Nanobody changes against a Hymenobacter YwqK family antitoxin

The starting design is a 126-residue nanobody that lies across the strands of a YwqK family toxin-antitoxin system antitoxin from an unclassified Hymenobacter, gripping mainly through CDR3 and CDR2. All structures and binding effects here are computed, not measured.

The target, possibly one domain of the protein: MLIGLAVIVAACTATPPTGRFDRLGQRQGRHRAYYDDARTQLLTRGRYRHGQPVGRWRYYALAGELQRQERYRRHGFSDVTYYYPSGQVARRGRARVIDEPSGAHFFWLGEWQHFSPAGTLDSVQRYELGKHLSTRYLTDKRKLPER

The starting nanobody: QVQLVESGGGLVQAGGSLRLSCAASGRTYSIYAMGWFRQAPGKEREIVGAINTIHGSTYYADSVRGRVTISRDYAQNTVYLQMNSLKPEDTAVYYCAANTNEPNIRLSDPSLYDYWGQGTQVTVSS

Backbone model:
Amino acid sequence: MLIGLAVIVAACTATPPTGRFDRLGQRQGRHRAYYDDARTQLLTRGRYRHGQPVGRWRYYALAGELQRQERYRRHGFSDVTYYYPSGQVARRGRARVIDEPSGAHFFWLGEWQHFSPAGTLDSVQRYELGKHLSTRYLTDKRKLPER
Amino acid sequence: QVQLVESGGGLVQAGGSLRLSCAASGRTYSIYAMGWFRQAPGKEREIVGAINTIHGSTYYADSVRGRVTISRDYAQNTVYLQMNSLKPEDTAVYYCAANTNEPNIRLSDPSLYDYWGQGTQVTVSS
């Protein structure tokens, strides 16, 4: 059922020169996705340029707190940070998205830092093309109060 | 430790519609993608459509593009495949699959899905 549908809005904007797609049909400009059809609970916000994600992308939990952030760089690389519900960093590292004939391929690469909920760096993992290579566990070496 | 149960398959006439459901249980917080694959008799299993559960982005095979929509109910940990304008060629067993390996996501690649349902039969009569 298409009551109140953007069909009328789409018909009024059926040939806009700009918007969410460029002249080649690739995504362009601001992007938002929602948990619900009524678009009241934001899942994702970010931006595309010529079909590629650019700039900062933010991802939210159902309750509204920031879960994940990406900062895109050239050639599909990104700096990725995940957060605990408290807002403290849970893990971070680098990723890449590349276009393949079968669709986008997202993978982790390099070092990924993993933190406790209290903010202590617990481990560093290494990845290559999404494959886990090693984990280095860090001892909690906070010095005991020497007094 | 993810379990997937498909439902909604059955017999439908050509031109009709059908909605498949895949309910996930267990460690569902570790699911980073969910997808629908199908296999007709004598053919290889092929992608139908999939969704990245973190980004919400989707992928659809060319053979079904424009006729299917994948969606997710985050509260119910359920993924739906709405299929419209069904053709006899869509007859197959449809499988739900989950990828729990966050560091490596390629929606169309069945080898990256580590949990699979038992399948549900869809039959489209001419």

Numbering is sequential along each chain, not by an antibody scheme. In CDR3, Pro103 and Ile105 make backbone hydrogen bonds with the backbone of target Trp108 and Phe106, much like a neighbouring strand. On either side, Glu102 forms a salt bridge with target Arg91, and Arg106 with target Glu100. In CDR2, Ile54 rests against target Arg68, while His55 meets target Tyr59 and Glu70. Framework Tyr74 leans on target Tyr35. Each design alters the parent sequence, the best so far, and changed residues are always the nanobody's.

The first design, Pro103→Ile, is predicted to bind more tightly. Isoleucine keeps the backbone bond to target Trp108 and the contacts with Trp108, Tyr127 and Gly130, while the nanobody resettles and its Glu102 gains a backbone hydrogen bond to Trp108. Removing the proline ring may let the loop fit the target strand better. This becomes the parent sequence.

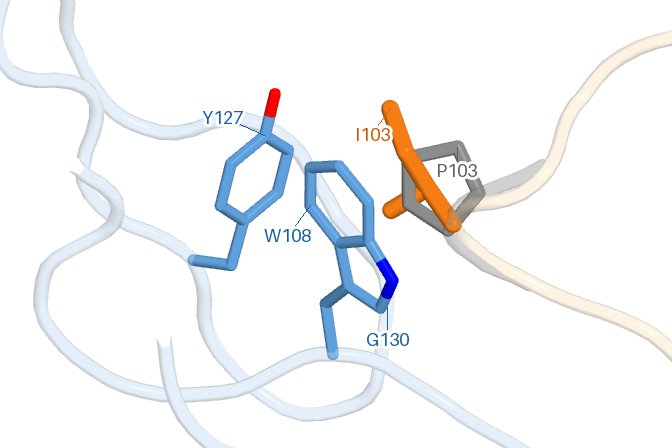
Pro103→Ile beside target Trp108, Tyr127 and Gly130, with the old side chain gray, the new one orange and target residues blue. Each close-up shows one of several predicted models, with close polar atoms joined by dashes; some don't hold up in repeat predictions, and the text doesn't count them.

With Asn104→Pro, the predicted effect is strongly negative. Asparagine hydrogen-bonds to target His105 and touches Gly130, whereas the variant cannot be placed reliably. Proline loses that polar side chain and probably distorts the backbone between the paired residues on either side.

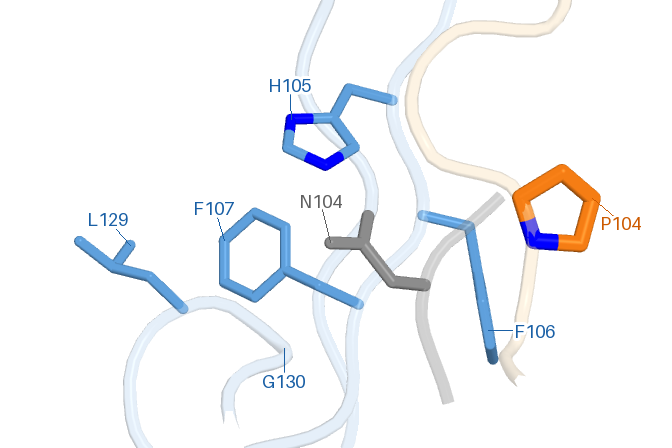
Asn104→Pro overlaid on the parent's pose, near target His105, Phe106 and Gly130.

Arg106→His leaves predicted binding essentially unchanged and is not kept. The salt bridge to target Glu100 gives way to hydrogen bonds with Glu100 and Ser102, and the ring still lies against target His105. A polar side chain seems sufficient here, without a full charge.

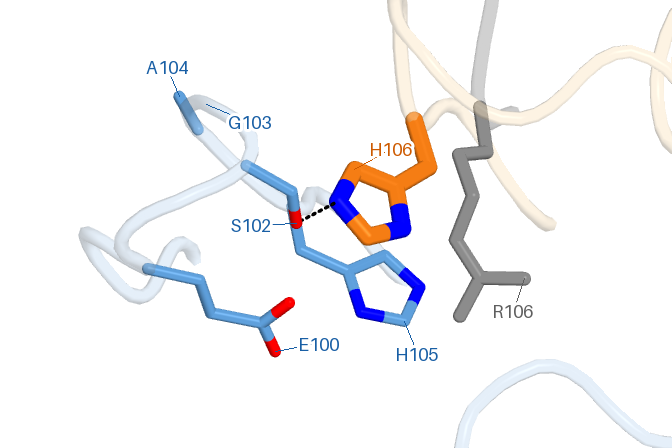
Arg106→His with target Glu100, Ser102 and His105.

Ile105→Gln gives a poorer predicted binder. The backbone bond and packing with target Phe106 survive, but the nanobody moves, gaining contacts at His55 while its Tyr74 leaves target Tyr35. A flexible, polar glutamine is probably a worse partner for the phenyl ring than a branched hydrocarbon.

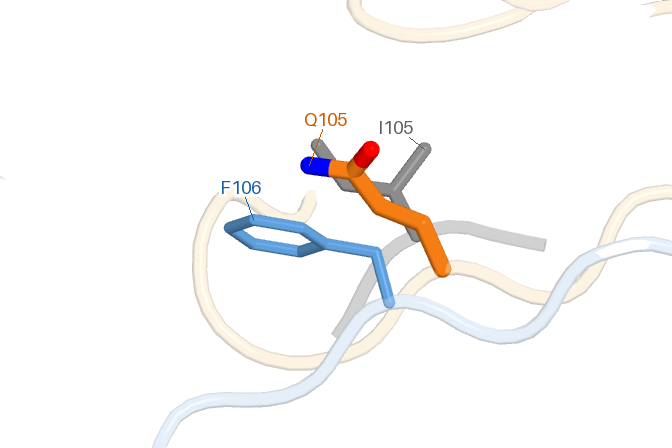
Ile105→Gln against target Phe106.

The double change Tyr32→Lys/Ile54→Tyr is predicted to bind much more weakly. In the parent sequence, Tyr32 of CDR1 hydrogen-bonds to target Arg91, and Ile54 sits against target Tyr59 and Arg68. The variant has no dependable binding mode. Lysine could be repelled by the arginines, or tyrosine could fit badly, but the two effects cannot be separated.

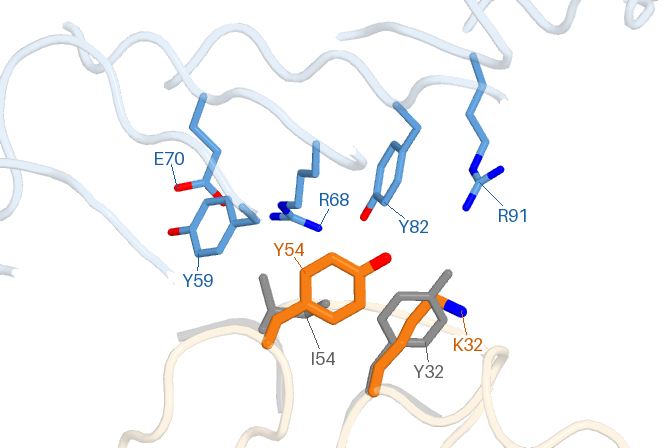
Tyr32→Lys/Ile54→Tyr overlaid on the parent's pose, near target Tyr59, Arg68 and Arg91.

For Tyr32→Ser, the predicted effect is neutral, and the parent sequence stands. Serine loses the bond to target Arg91 and finds no lasting partner, while nanobody His55 and Glu102 pick up hydrogen bonds as the complex adjusts. The tyrosine appears dispensable.

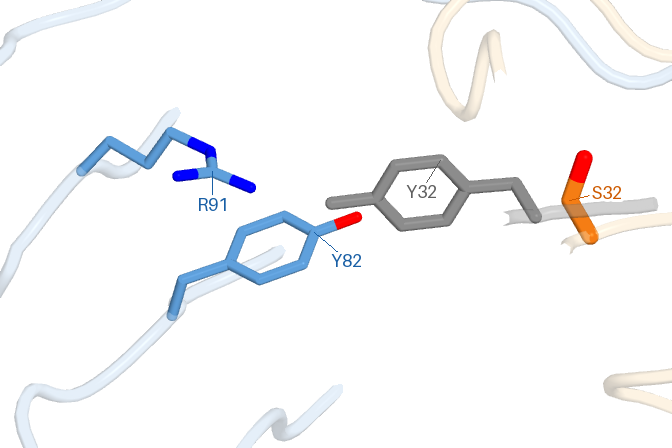
Tyr32→Ser near target Tyr82 and Arg91.

Glu102→Asp makes a far poorer predicted binder. Glutamate forms the salt bridge with target Arg91 and lies along Trp108; with aspartate, no convincing complex emerges. Since the charge is the same, reach is the likely problem: a side chain one methylene shorter may not get to the arginine while the backbone stays in place.

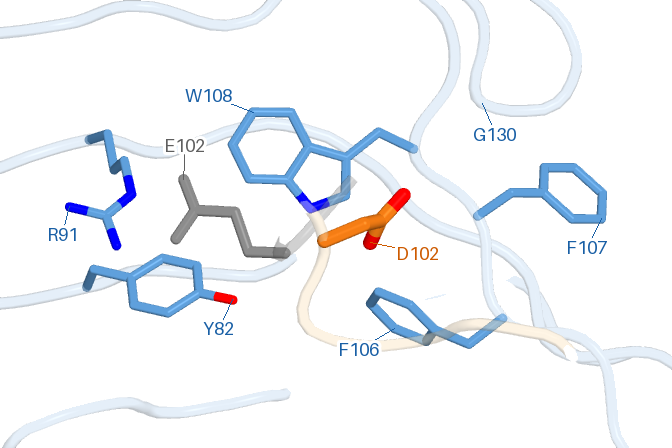
Glu102→Asp overlaid on the parent's pose, near target Tyr82, Arg91 and Trp108.

Ile103→Tyr/Ser108→Gln is predicted to bind much as the parent sequence does, and is set aside. Tyr103 retains the backbone bond and contacts with target Trp108 and Tyr127, but not Gly130. Gln108 still hydrogen-bonds to target Ser102 and now also rests against it. Both sites seem to have room for larger residues.

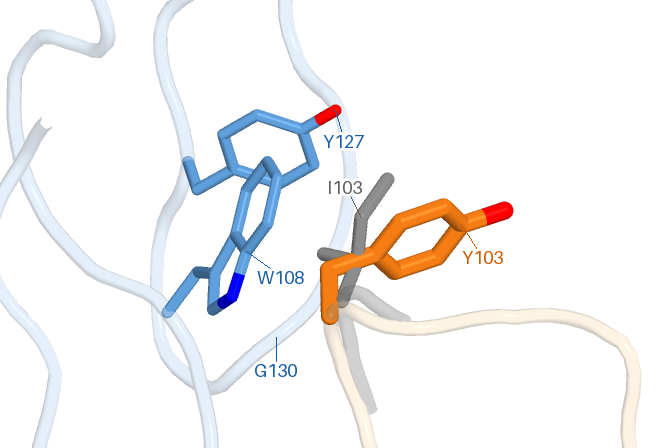
Ile103→Tyr beside target Trp108, Tyr127 and Gly130.

Changing the nanobody's Tyr59→Pro has no clear predicted effect, so it is dropped. The tyrosine's contact with target Ser102 and Gly103 disappears, and nanobody Ser108 adds a hydrogen bond to Ser102. That aromatic contact evidently contributes little, or is easily offset.

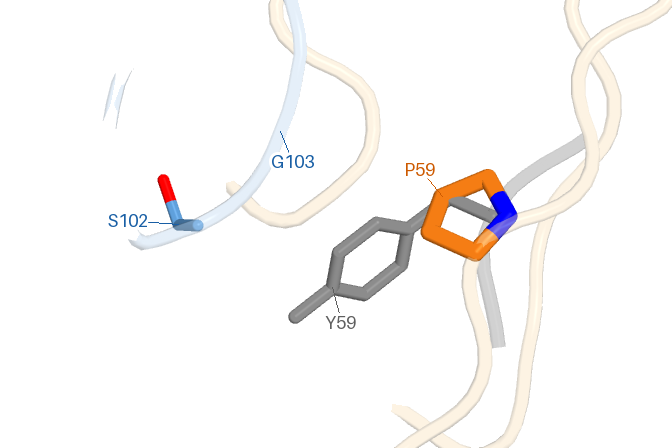
Tyr59→Pro near target Ser102 and Gly103.

With His55→Arg, the predicted effect is positive. In the current parent sequence, histidine only grazes target Tyr59. Arginine forms a salt bridge with target Glu70, hydrogen-bonds to Tyr59 and Tyr72, lies against Trp57 and makes a backbone hydrogen bond with His31. Its length and charged, hydrogen-donating tip plausibly suit an acid surrounded by aromatic residues. The change is carried forward.

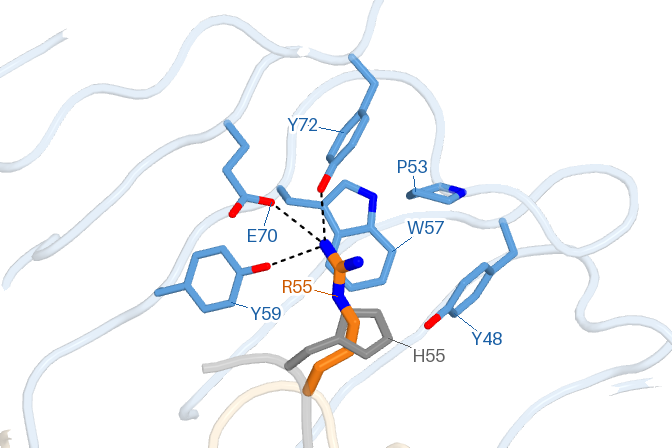
His55→Arg among target Trp57, Tyr59, Glu70 and Tyr72.

Ile54→Phe/Ile103→Ala is a better predicted binder and becomes the parent sequence. Like isoleucine before it, Phe54 makes a backbone hydrogen bond with target Thr44 and contacts target Tyr59. Ala103 holds on to target Trp108 and Tyr127 but loses Gly130. The nanobody shifts, yet the contacts do not explain the gain, and neither change can be credited alone.

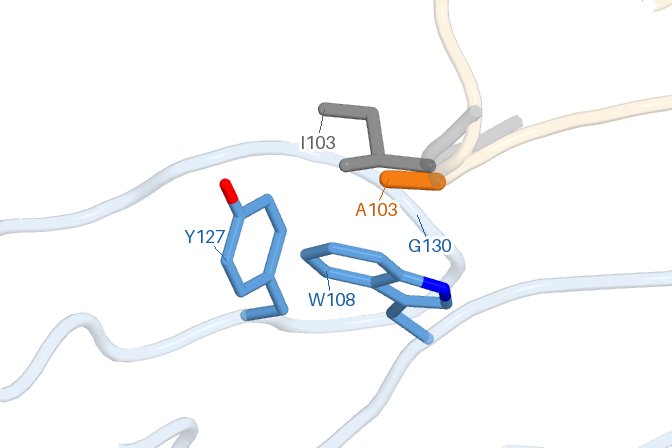
Ile103→Ala beside target Trp108, Tyr127 and Gly130.

Ala103→Ser makes no real difference to predicted binding and is not adopted. Serine keeps alanine's contacts and adds a hydrogen bond to the backbone of target Gly130. That bond may only repay the cost of taking the hydroxyl out of water.

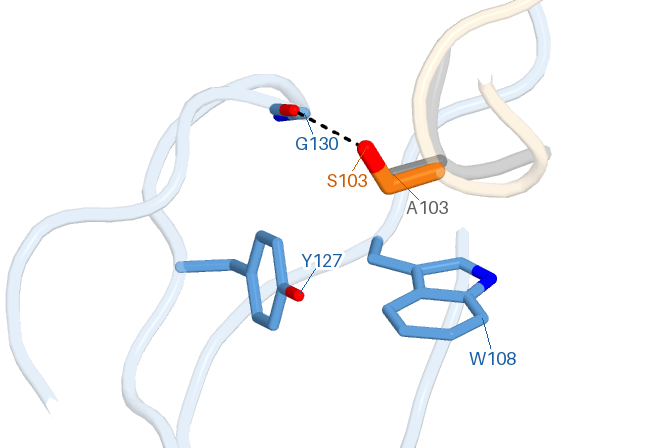
Ala103→Ser with target Trp108, Tyr127 and Gly130.

The predicted effect of Ser57→Leu/Ala103→Phe is neutral, leaving the parent sequence in place. Leu57 reaches target Arg27, where serine had no stable partner, and Phe103 meets the same target residues as alanine, Trp108 and Tyr127. The added hydrophobic bulk brings no net benefit.

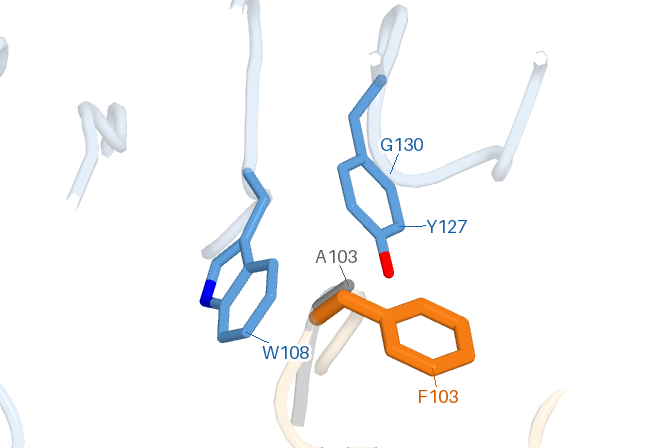
Ala103→Phe beside target Trp108, Tyr127 and Gly130.

Ser108→Thr is predicted to bind neither more tightly nor more weakly, and is left out. Serine hydrogen-bonds to the backbone of target Ser102; threonine also bonds to that residue and adds some packing. The extra methyl seems to matter little beside this target loop.

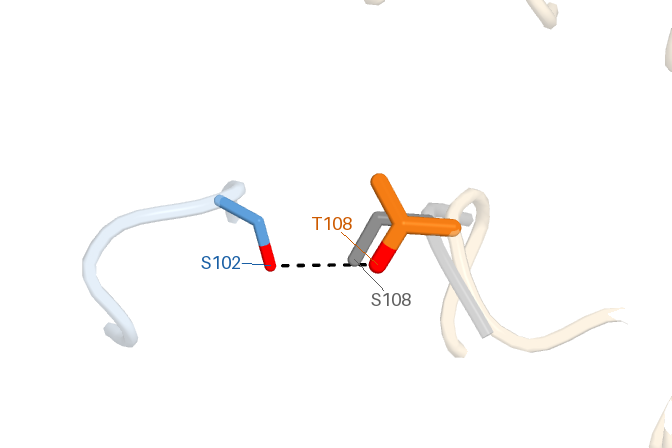
Ser108→Thr next to target Ser102.

For Arg55→His/Ala103→Phe, the predicted effect is negative. His55 retains just a hydrogen bond to target Tyr59, giving up the Glu70 salt bridge and the contacts with His31, Trp57 and Tyr72. Phe103 again preserves alanine's contacts. Because Phe103 was tolerated alongside Leu57, and arginine earlier improved on histidine, losing Arg55 is the likelier cause.

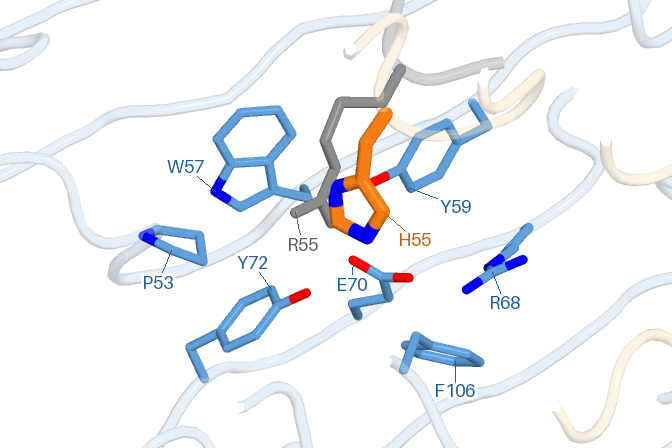
Arg55→His among target Trp57, Tyr59, Glu70 and Tyr72.

Tyr32→Pro is a comparable predicted binder and is not retained. By now the tyrosine merely brushes target Arg68 and Arg91, and proline makes no persistent contact, while nanobody Phe54 gains contact with Arg68. As with serine, little seems to depend on the ring.

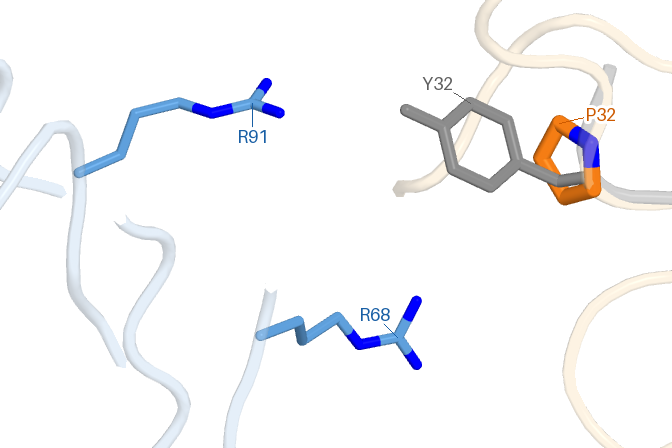
Tyr32→Pro near target Arg68 and Arg91.

Arg55→Phe/Ala103→Pro is predicted to bind far more weakly, with no trustworthy placement on the target. Phenylalanine cannot supply arginine's salt bridge or side-chain hydrogen bonds, and proline may again constrain the backbone beside target Trp108. Both changes undo features of earlier gains, though their shares in the loss are unknown.

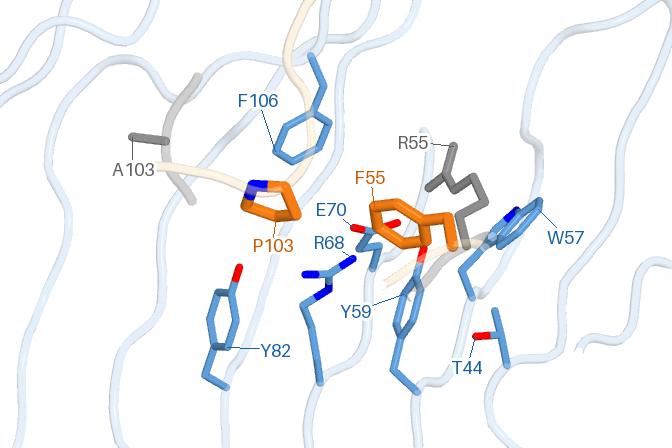
Arg55→Phe/Ala103→Pro overlaid on the parent's pose, near target Trp57, Tyr59, Glu70 and Phe106.

With Ile105→Val, predicted binding holds level, and the parent sequence stays. Valine preserves the backbone bond and packing with target Phe106. Unlike glutamine, it shares isoleucine's nonpolar, β-branched character, which favors an extended backbone and may be what counts here.

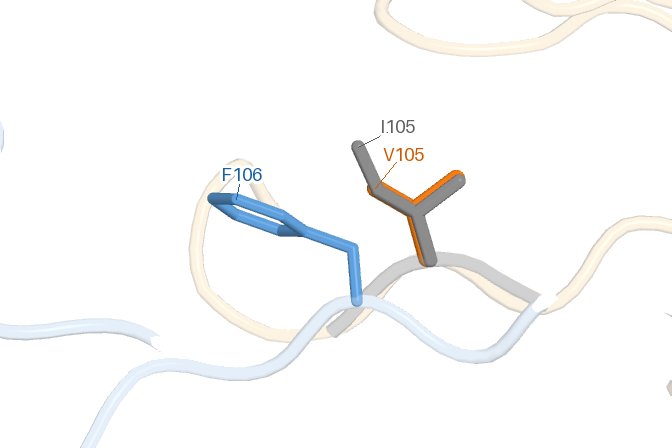
Ile105→Val against target Phe106.

The best design overall carries Ile54→Phe/His55→Arg/Pro103→Ala relative to the start. It is a far better predicted binder, with a confidently modelled interface.

Its sequence: QVQLVESGGGLVQAGGSLRLSCAASGRTYSIYAMGWFRQAPGKEREIVGAINTFRGSTYYADSVRGRVTISRDYAQNTVYLQMNSLKPEDTAVYYCAANTNEANIRLSDPSLYDYWGQGTQVTVSS

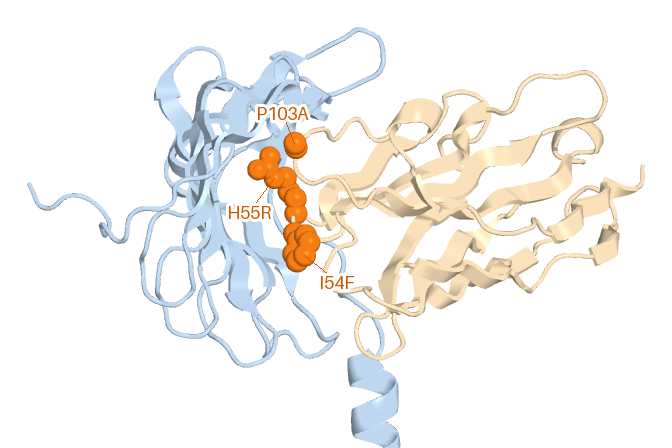
The final complex, with the target pale blue, the nanobody pale orange and side chains that differ from the start as orange spheres.

For this target, the predictions favor a CDR3 whose backbone pairs with target Phe106 and Trp108, with glutamate at nanobody position 102 to reach target Arg91 and a branched hydrophobe, isoleucine or valine, at 105. Position 103 appears to work mainly through its backbone and accepts small or large side chains, while asparagine is the only supported choice at 104. In CDR2, they favor arginine at 55, reaching target Glu70 among Trp57, Tyr59 and Tyr72, with phenylalanine or isoleucine at 54 against target Tyr59. Position 106 takes arginine or histidine, 108 takes several polar residues, and the nanobody's tyrosines at 32 and 59 look optional.

They disfavor proline at 103 or 104, a shorter acid at 102, glutamine at 105 and giving up Arg55. The Lys32/Tyr54 combination is also best avoided, although which partner does the harm remains unresolved.